Engineer: The target is prefoldin subunit beta from the TACK group: MEREPELPPEIREQLTRLQQLQQTLQAIVTQKQQLELEKAEIEKASSELEKSAEGTTVYKNIGNILIKSERQKLLDELKERRELTETRVTVLGKQEERTRTRLTELQQKLQSRFGSQTESK

The starting nanobody is: EVQLVESGGGVVQPGGSLRLSCAASGFTFSNSIMSWVRQAPGKGPEWVSWITGDGNLKFYADSVKGRFTISRDNSKNTLYLQMNSLRPEDTALYYCATDFSGPYDDDSSSQGTLVTVSS

Predicted complex (target, then binder):
């Protein structure tokens, strides 16, 4: 009993795009939130490591294994990770803005079709 | 003006592989979500995969999940679709799209590349 959609093909295509844009926007926002949390954790780890004495034995976790490392080496690695994370947040922010703009444009196209129906009195 | 040129289509046997390319120009490629859309004969368009501008978020229709891989190279303004384990139902005209533009938009000018999966 599966019926073909009653909507015109163009409208079905535009509604599909709308749904996919909304899904994509939610994924971008979720990824940005995860990266912001990662950034905060990196900043906390860097701050605590900076408080430690020079020469303090430090370890880093790789998978399930703790590997002995050096304080300055870990500080440098944390700085690089923070910079990468900040870059990813910036790029996702631009994508979020563009996705919201495209979503608004598509909603306006759909609204215009209702307006066109009204004008066809 | 946005220009999108697809290539890499052809005839393959079931279980085969193809890699599609989409060369893009006329816009800031890295700012655009890019999509692969296919249209089989007598059917409506199907959005099979899309990817965010930085390439870190990738999406797939259930029908192609695990078999197709989307990627992009922003230094070359090129979008890719690696299609593995191809099936006869993958036979379609494949085209790329920017920011979820569709076949009914006036500025959608892509011609597409034909993929035929048959014995």
């Amino acid at each position: 009993m599966e019926r073909e959609p009653e909507l015109p093909p163009e409208i079905r295509e535009q509604l599909t795009r709308l749904q996919q844009l909304q899904q994509t926007l939610q994924a971008i926002v979720t990824q940005k939130q995860q990266l912001e949390l990662e950034k905060a954790e990196i900043e906390k780890a860097s701050s605590e490591l900076e408080k430690s004495a020079e020469g303090t034995t430090v370890y880093k976790n790789i998978g399930n294994i703790l590997i002995k490392s050096e304080r300055q080496k870990l500080l440098d690695e944390l700085k690089e990770r923070r910079e990468l994370t900040e870059t990813r947040v910036t790029v996702l922010g631009k994508q979020e803005e563009r996705t919201r703009t495209r979503l608004t444009e598509l909603q306006q196209k759909l609204q215009s079709r209702f307006g066109s129906q009204t004008e066809s009195k | 003006e946005v220009q999108l040129v697809e290539s890499g289509g052809g005839v393959v046997q079931p279980g085969g592989s193809l890699r599609l390319s989409c060369a893009a120009s006329g816009f800031t490629f890295s700012n655009s979500i890019m999509s692969w859309v296919r249209q089989a004969p007598g059917k409506g368009p199907e959005w099979v995969s899309w990817i965010t501008g930085d390439g870190n978020l990738k999406f797939y229709a259930d029908s192609v999940k695990g078999r197709f891989t989307i990627s992009r190279d922003n230094s070359k303004n090129t979008l890719y679709l690696q299609m593995n384990s191809l099936r006869p139902e993958d036979t379609a005209l494949y085209y790329c799209a920017t920011d979820f533009s569709g076949p009914y938009d006036d500025d959608s000018s892509s011609q597409g590349t034909l993929v035929t999966v048959s014995s």

How does it sit?

Analyst: All structures and binding effects here are computed, not measured. Numbering runs sequentially along each chain. In and around the binder's CDR2 loop, Trp47, Trp50, Thr52, Leu57 and Phe59 cover a helical stretch of the target from Arg17 to Gln31. In CDR3, Asp99 and Asp105 form salt bridges with basic target residues. Each mutant builds on the best design so far, the reference.

Engineer: Binder Asp54 grazes target Val91 and Leu92, while Asp105 pairs with target Arg17, Arg102 and Lys109. Is the Asp54Arg, Asp105Ile mutant predicted to bind more strongly?

Analyst: No, it appears to bind far more weakly, with no reliable pose. Both mutations make the binder more positive near basic target residues, a plausible penalty.

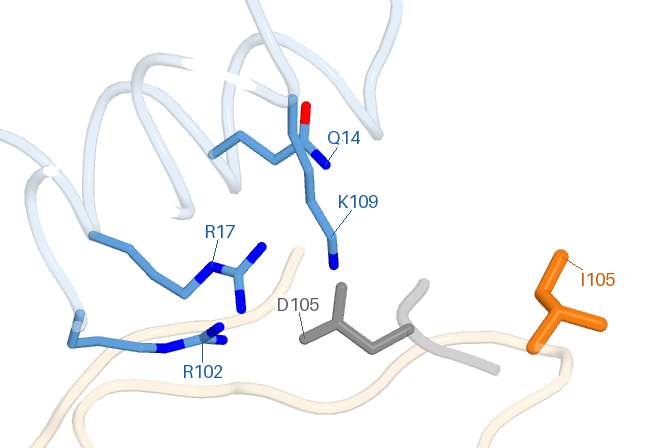
Asp105Ile on the earlier pose near target Arg17, Arg102 and Lys109, with the old side chain gray, the new orange and target residues blue. Here and below, any dashes link polar atoms that lie close in one sampled model; the text follows the consensus of the predictions, so the two can differ.

Engineer: Binder Leu57 rests against target Ala27, Ile28 and Gln31. Does Leu57Ile weaken predicted binding?

Analyst: Yes, severely, and placement becomes uncertain. Isoleucine is similarly hydrophobic but branches nearer the backbone, so shape probably matters here.

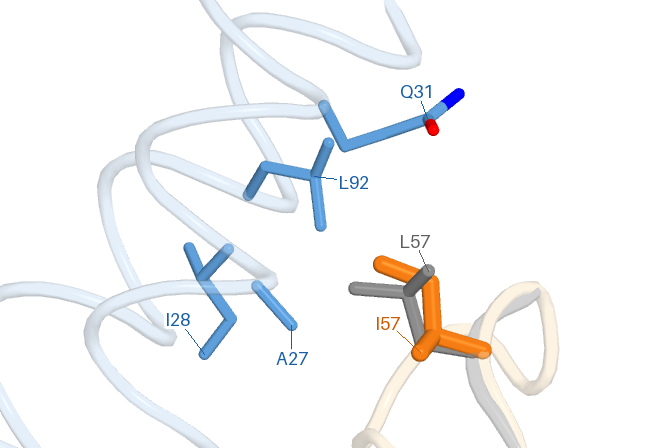
Leu57Ile on the earlier pose, with target Ala27, Ile28 and Gln31.

Engineer: Binder Trp50 lies against target Gln20 and hydrogen-bonds to Thr24. Does Trp50Glu do anything to binding at all?

Analyst: Yes, it greatly weakens predicted binding, leaving no dependable pose. A charged glutamate probably cannot replace the broad ring against the helix.

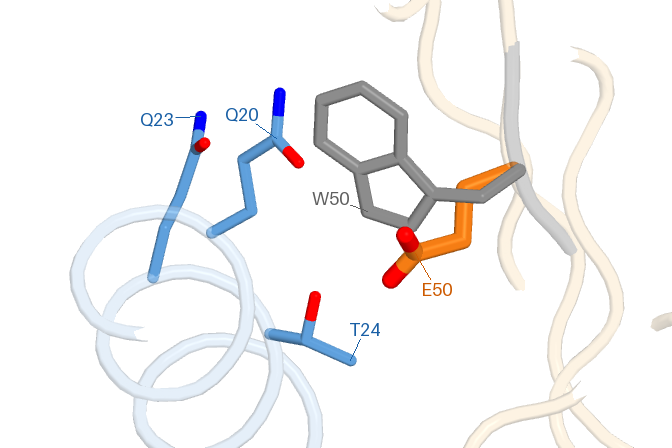
Trp50Glu on the earlier pose, with target Gln20, Gln23 and Thr24.

Engineer: Binder Thr52 contacts target Ile28. Tell me whether Thr52Leu affects binding.

Analyst: It seems to: predicted binding improves, making this the reference. Leucine also contacts Ile28 and may suit that hydrophobic neighbor better in this background. Binder Asp107 gains a salt bridge to target Arg102, while Leu57 loses target Ile28 and Tyr104 loses target Pro9.

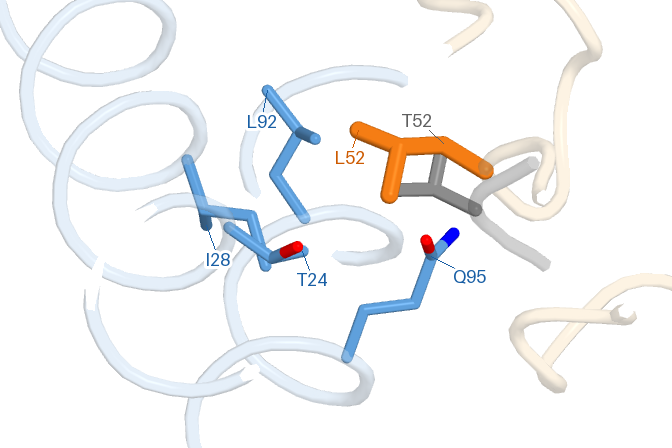
Thr52Leu with target Thr24, Ile28, Leu92 and Gln95.

Engineer: Binder Tyr104 touches target Glu10 and Glu13, and Asp105 retains its salt bridges. Tag the Tyr104Gly, Asp105Gly mutant as better, worse or tie.

Analyst: Better, by prediction, so both mutations carry forward. Neither glycine holds a steady contact, and the binder also loses Trp47's hydrogen bond to target Glu13 and Asp107's salt bridge. The contacts don't explain the gain.

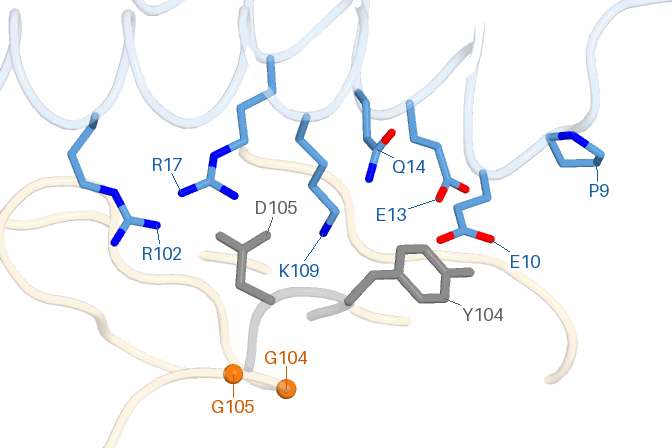
Tyr104Gly and Asp105Gly with target Glu10, Glu13, Arg17, Arg102 and Lys109.

Engineer: Binder Leu52 meets target Ile28, Asn56 skims target Gln31 and Arg88, and Gly105 has no stable partner. Is Leu52Thr with Asn56Ala and Gly105Asp an improvement or a regression?

Analyst: A large predicted regression. Asp105 regains target Arg17 and Lys109, but Thr52 and Ala56 only brush the target. The pose shifts, pulling binder Trp50 off target Gln20 and Thr24, and Phe59 off Thr24. Those losses may outweigh the salt bridges.

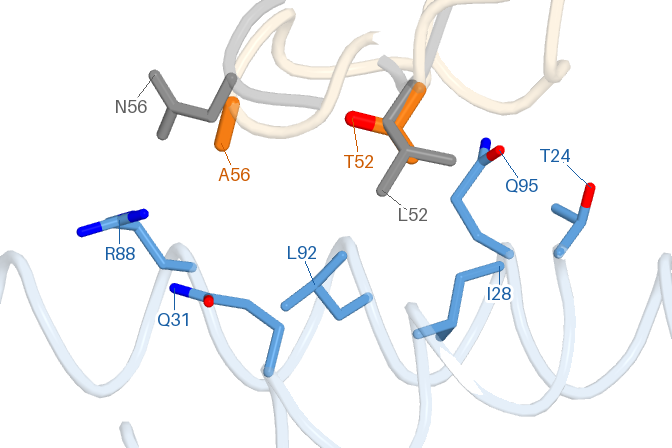
Leu52Thr and Asn56Ala with target Ile28, Gln31, Arg88 and Gln95.

Engineer: Binder Phe100 touches target Leu21 and Thr24 and makes a backbone hydrogen bond to Arg17, while Ser101 grazes target Arg102. Is the Phe100Lys, Ser101Gly mutant predicted to bind more strongly?

Analyst: No, it appears much weaker. The binder moves, and neither new residue keeps a lasting contact. Lysine may be unwelcome near arginines, or glycine may loosen the loop.

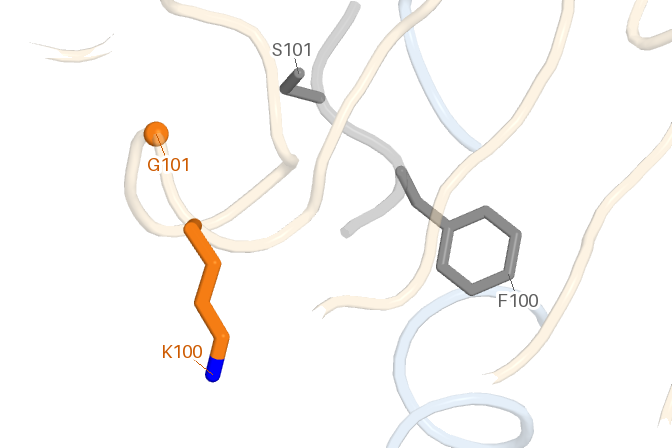
Phe100Lys and Ser101Gly, with the old binder overlaid on the new pose.

Engineer: Binder Asp99 lies against target Arg98 in a salt bridge, and Phe100 sits as before. Does Asp99Tyr with Phe100Trp weaken predicted binding?

Analyst: Yes, sharply, and no trustworthy pose emerges. The lost charge pair or the added bulk could be responsible.

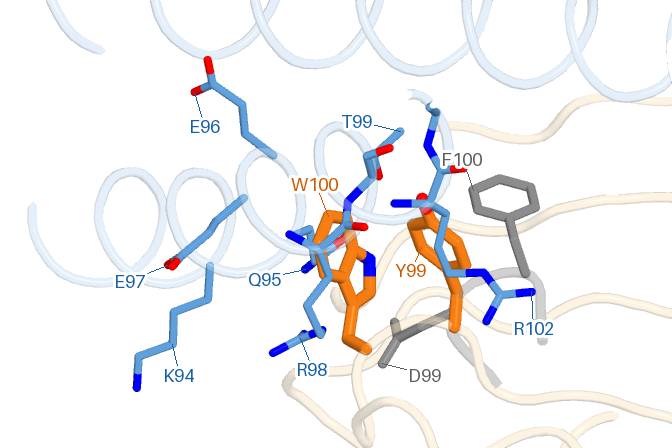
Asp99Tyr and Phe100Trp on the earlier pose, with target Gln95, Arg98 and Arg102.

Engineer: Binder Ser30 brushes target Val91 and Gln95, and Leu57 contacts target Ala27 and Gln31. Does Ser30Ala with Leu57Trp do anything to binding?

Analyst: Yes, it is predicted to weaken it. Ala30 keeps the same faint contacts, while Trp57 retains Ala27 but loses Gln31. That suggests an ill-fitting ring, though neither mutation is isolated.

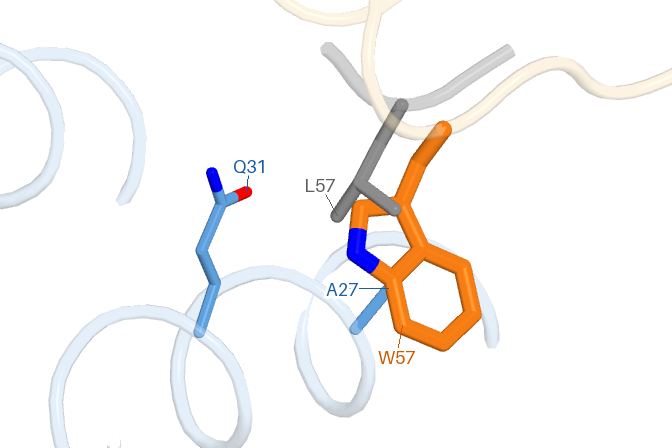
Leu57Trp with target Ala27 and Gln31.

Engineer: Binder Phe59 covers target Thr24 and Ala27, while Gly102 has no persistent contact. Tell me whether Phe59Val with Gly102Ile affects binding.

Analyst: It seems to: modelled binding weakens greatly, with no settled pose. Valine may fall short of the helix, and isoleucine may restrict CDR3.

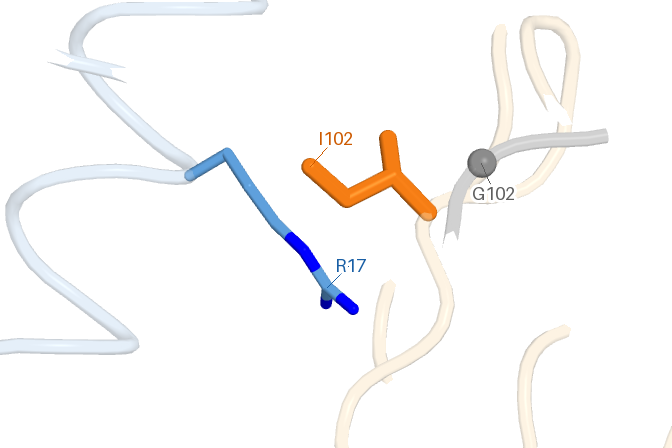
Gly102Ile with target Arg17.

Engineer: Binder Ile33 touches target Gln95, Asp54 now pairs with target Arg88, and Leu57 meets target Ala27 and Gln31. Tag the Ile33Pro, Asp54Phe, Leu57Phe mutant as better, worse or tie.

Analyst: Worse, by a wide predicted margin, and it cannot be placed reliably. Proline may distort CDR1, while the phenylalanines remove a charge and add bulk.

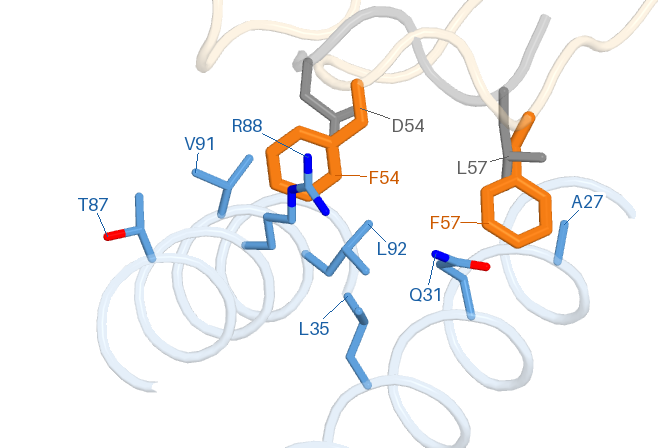
Asp54Phe and Leu57Phe with target Ala27, Gln31, Arg88 and Val91.

Engineer: Target Gln95 meets binder Ile33 and hydrogen-bonds to Gly53's backbone, while binder Gly102 lacks a steady partner. Is Ile33Asp with Gly53Pro and Gly102Arg an improvement or a regression?

Analyst: A steep computed regression, without a convincing pose. Disturbed packing and backbone geometry around Gln95 is one possible cause.

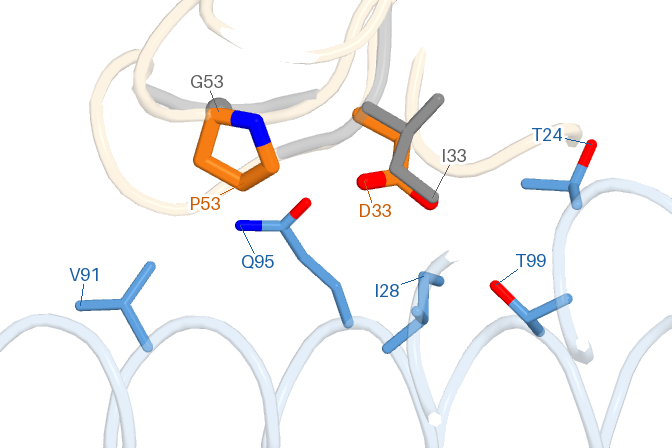
Ile33Asp and Gly53Pro on the earlier pose, with target Val91, Gln95 and Thr99.

Engineer: Binder Leu52 still rests on target Ile28. Is Leu52Thr alone predicted to strengthen binding?

Analyst: No, binding appears far weaker, and the pose is uncertain. This reference seems to depend on leucine's longer hydrophobic reach.

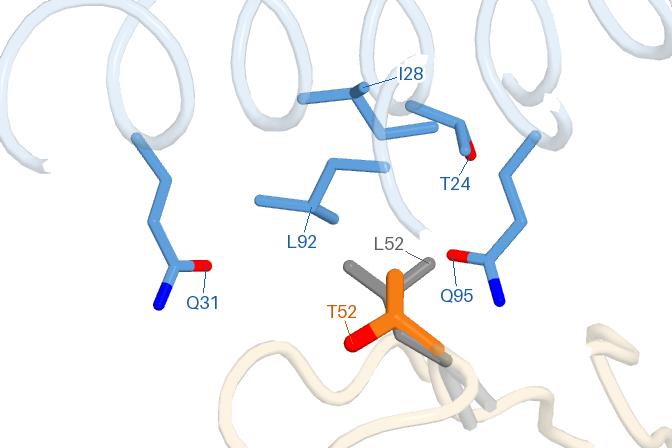
Leu52Thr with target Thr24, Ile28 and Leu92.

Engineer: Binder Ile33 contacts target Gln95, and Trp50 engages target Gln20 and Thr24. Does Ile33Ser with Trp50Ser weaken predicted binding?

Analyst: Yes, drastically, leaving no clear placement. Small serines probably leave gaps against both helical stretches.

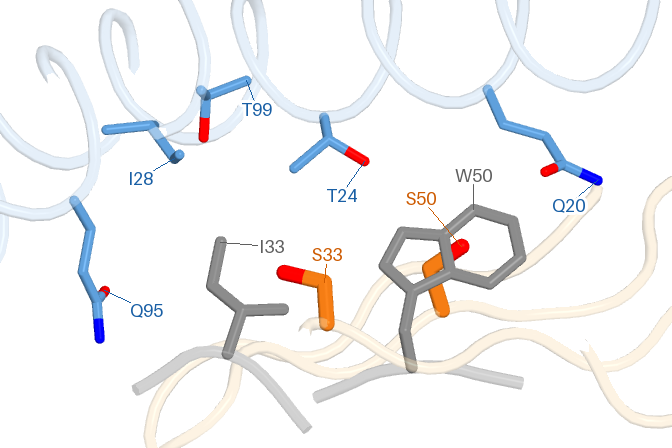
Ile33Ser and Trp50Ser with target Gln20, Thr24 and Gln95.

Engineer: Binder Ser30 skims target Val91 and Gln95, and Phe59 lies over target Thr24 and Ala27. Does Ser30Trp with Phe59Glu do anything to binding?

Analyst: Yes, predicted binding falls steeply, with no reliable pose. Glutamate likely suits the ring's patch poorly, and tryptophan may crowd the edge.

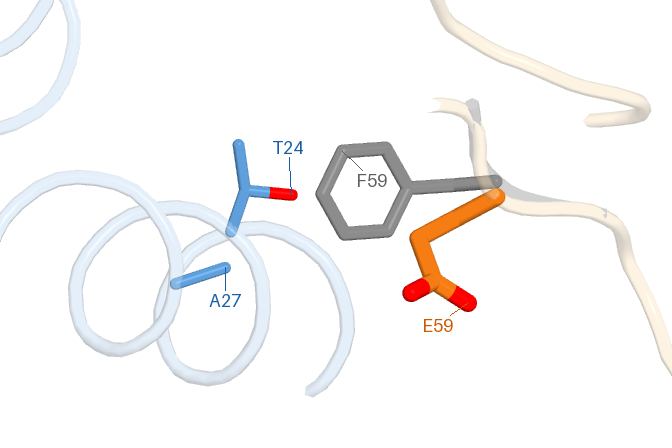
Phe59Glu on the earlier pose, with target Thr24 and Ala27.

Engineer: Binder Leu52 touches target Ile28, Asn56 grazes target Gln31 and Arg88, and Gly104 holds no steady contact. Tell me whether Leu52Thr with Asn56Ala and Gly104Phe affects binding.

Analyst: It seems to: predicted binding improves, and this becomes the reference. Thr52 now meets target Leu92, Ala56 stays peripheral, and Phe104 has no stable target partner. Binder Leu57 regains target Ile28 and Asn31 adds a backbone hydrogen bond to target Gln95, while Phe100 leaves target Leu21 and Thr24.

The same mutations at 52 and 56 fare badly alongside Gly105Asp, so their effect apparently depends on CDR3. Phe104 might influence that loop's shape, but its contacts offer no explanation.

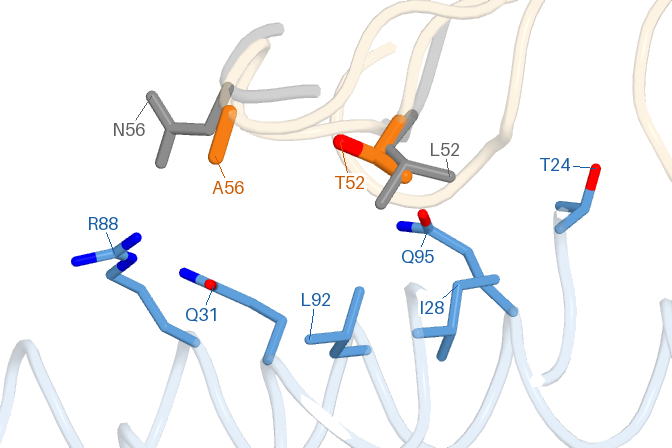
Leu52Thr and Asn56Ala with target Ile28, Gln31, Arg88 and Leu92.

Engineer: Binder Asp54 pairs with target Arg88, Ala56 brushes target Gln31 and Arg88, and Phe59 covers target Thr24 and Ala27. Is Asp54Glu with Ala56Met and Phe59Met an improvement or a regression?

Analyst: A large predicted regression, in a shifted pose. Glu54 touches target Val91 instead of forming the salt bridge, Met56 contacts target Arg88, Val91 and Leu92, and Met59 keeps only Ala27. Binder Pro45, Trp47 and Trp50 gain packing, but Asp99 loses its packing against target Arg98, and Gly44 and Gly53 lose backbone hydrogen bonds to target Glu13 and Gln95. The added packing apparently cannot compensate.

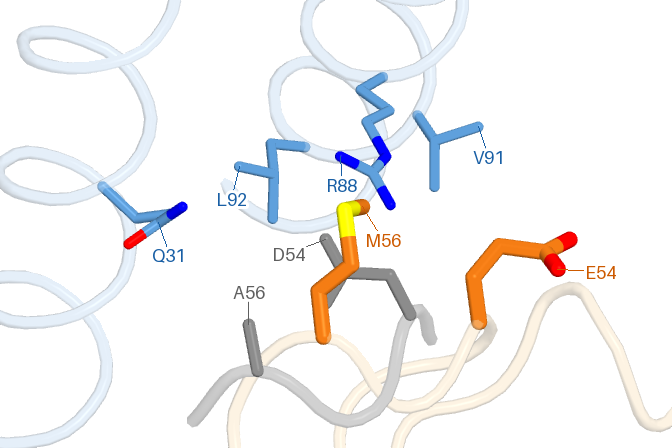
Asp54Glu and Ala56Met with target Gln31, Arg88, Val91 and Leu92.

Engineer: Binder Ala56 and Phe59 sit as before, and Asp99 pairs with target Arg98. Tag the Ala56Leu, Phe59Tyr, Asp99Gln mutant as better, worse or tie.

Analyst: Far worse in prediction, with no dependable pose. Glutamine cannot form the salt bridge, though crowding at 56 or 59 could also contribute.

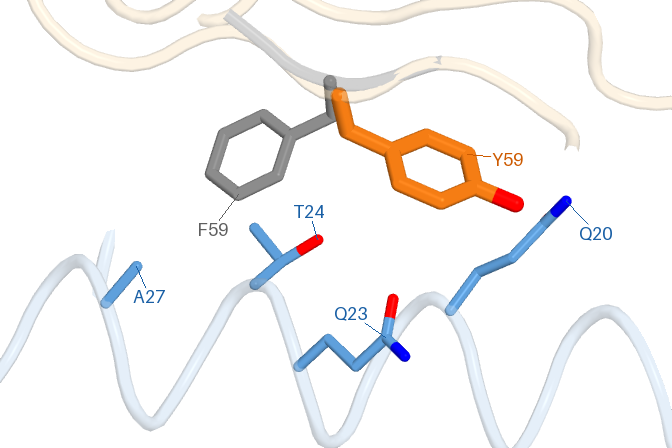
Phe59Tyr on the earlier pose, with target Gln23, Thr24 and Ala27.

Engineer: Binder Gly53 hydrogen-bonds through its backbone to target Gln95. Is the Gly53Arg mutant predicted to bind more strongly?

Analyst: No, it appears much weaker, and its placement is unresolved. So close an approach probably leaves no room for arginine, and target Arg88 and Lys94 may repel it.

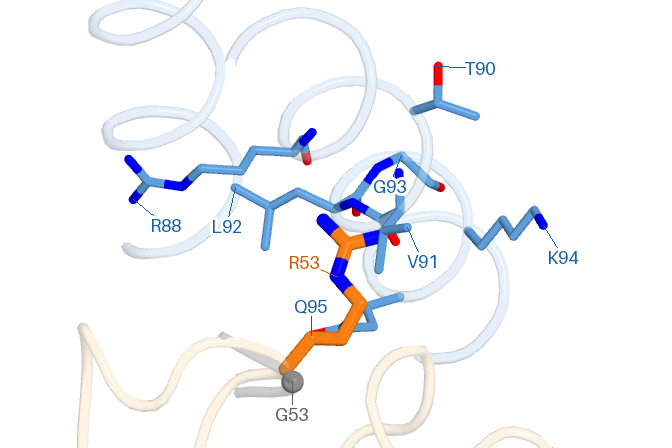
Gly53Arg on the earlier pose, with target Arg88, Val91, Lys94 and Gln95.

Engineer: Which design ranks highest overall?

Analyst: The one differing from the start by Asn56Ala, Tyr104Phe and Asp105Gly. It has a confidently modelled interface and is predicted to bind far better than the start: EVQLVESGGGVVQPGGSLRLSCAASGFTFSNSIMSWVRQAPGKGPEWVSWITGDGALKFYADSVKGRFTISRDNSKNTLYLQMNSLRPEDTALYYCATDFSGPFGDDSSSQGTLVTVSS

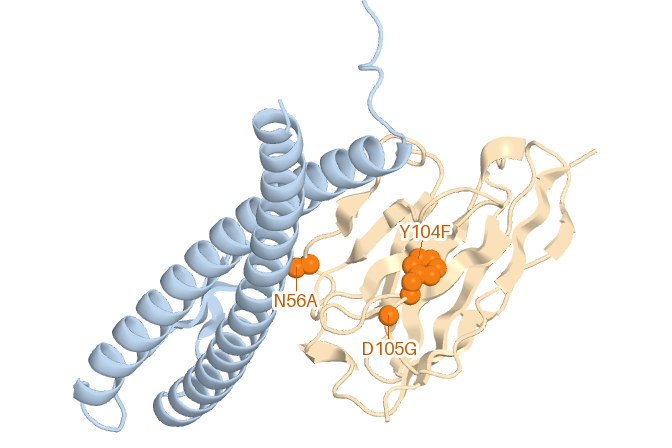
The final complex, with the target pale blue, the binder pale orange and side chains differing from the start as orange spheres.

Engineer: What does this target want from a binder?

Analyst: The predictions favor aromatic and hydrophobic cover from target Arg17 to Gln31, supplied by binder Trp47, Trp50, Leu57 and Phe59. On the other helical stretch, they favor binder aspartates at 54 and 99 facing target Arg88 and Arg98, with Phe100 also against Arg98. Binder Ile33 and the backbones of Asn31 and Gly53 hold target Gln95.

Single mutations support Trp50, Gly53 and Leu57 most directly, while the rest is inferred from contacts and combined mutations. Binder position 52 depends on context, with threonine favored alongside Ala56 and Phe104, and leucine in the earlier backgrounds. Salt bridges from 105 appear dispensable. The predictions argue against charged or small replacements for the interface rings, bulk at 53, altered branching at 57, and combinations that remove the aspartate at 54 or 99.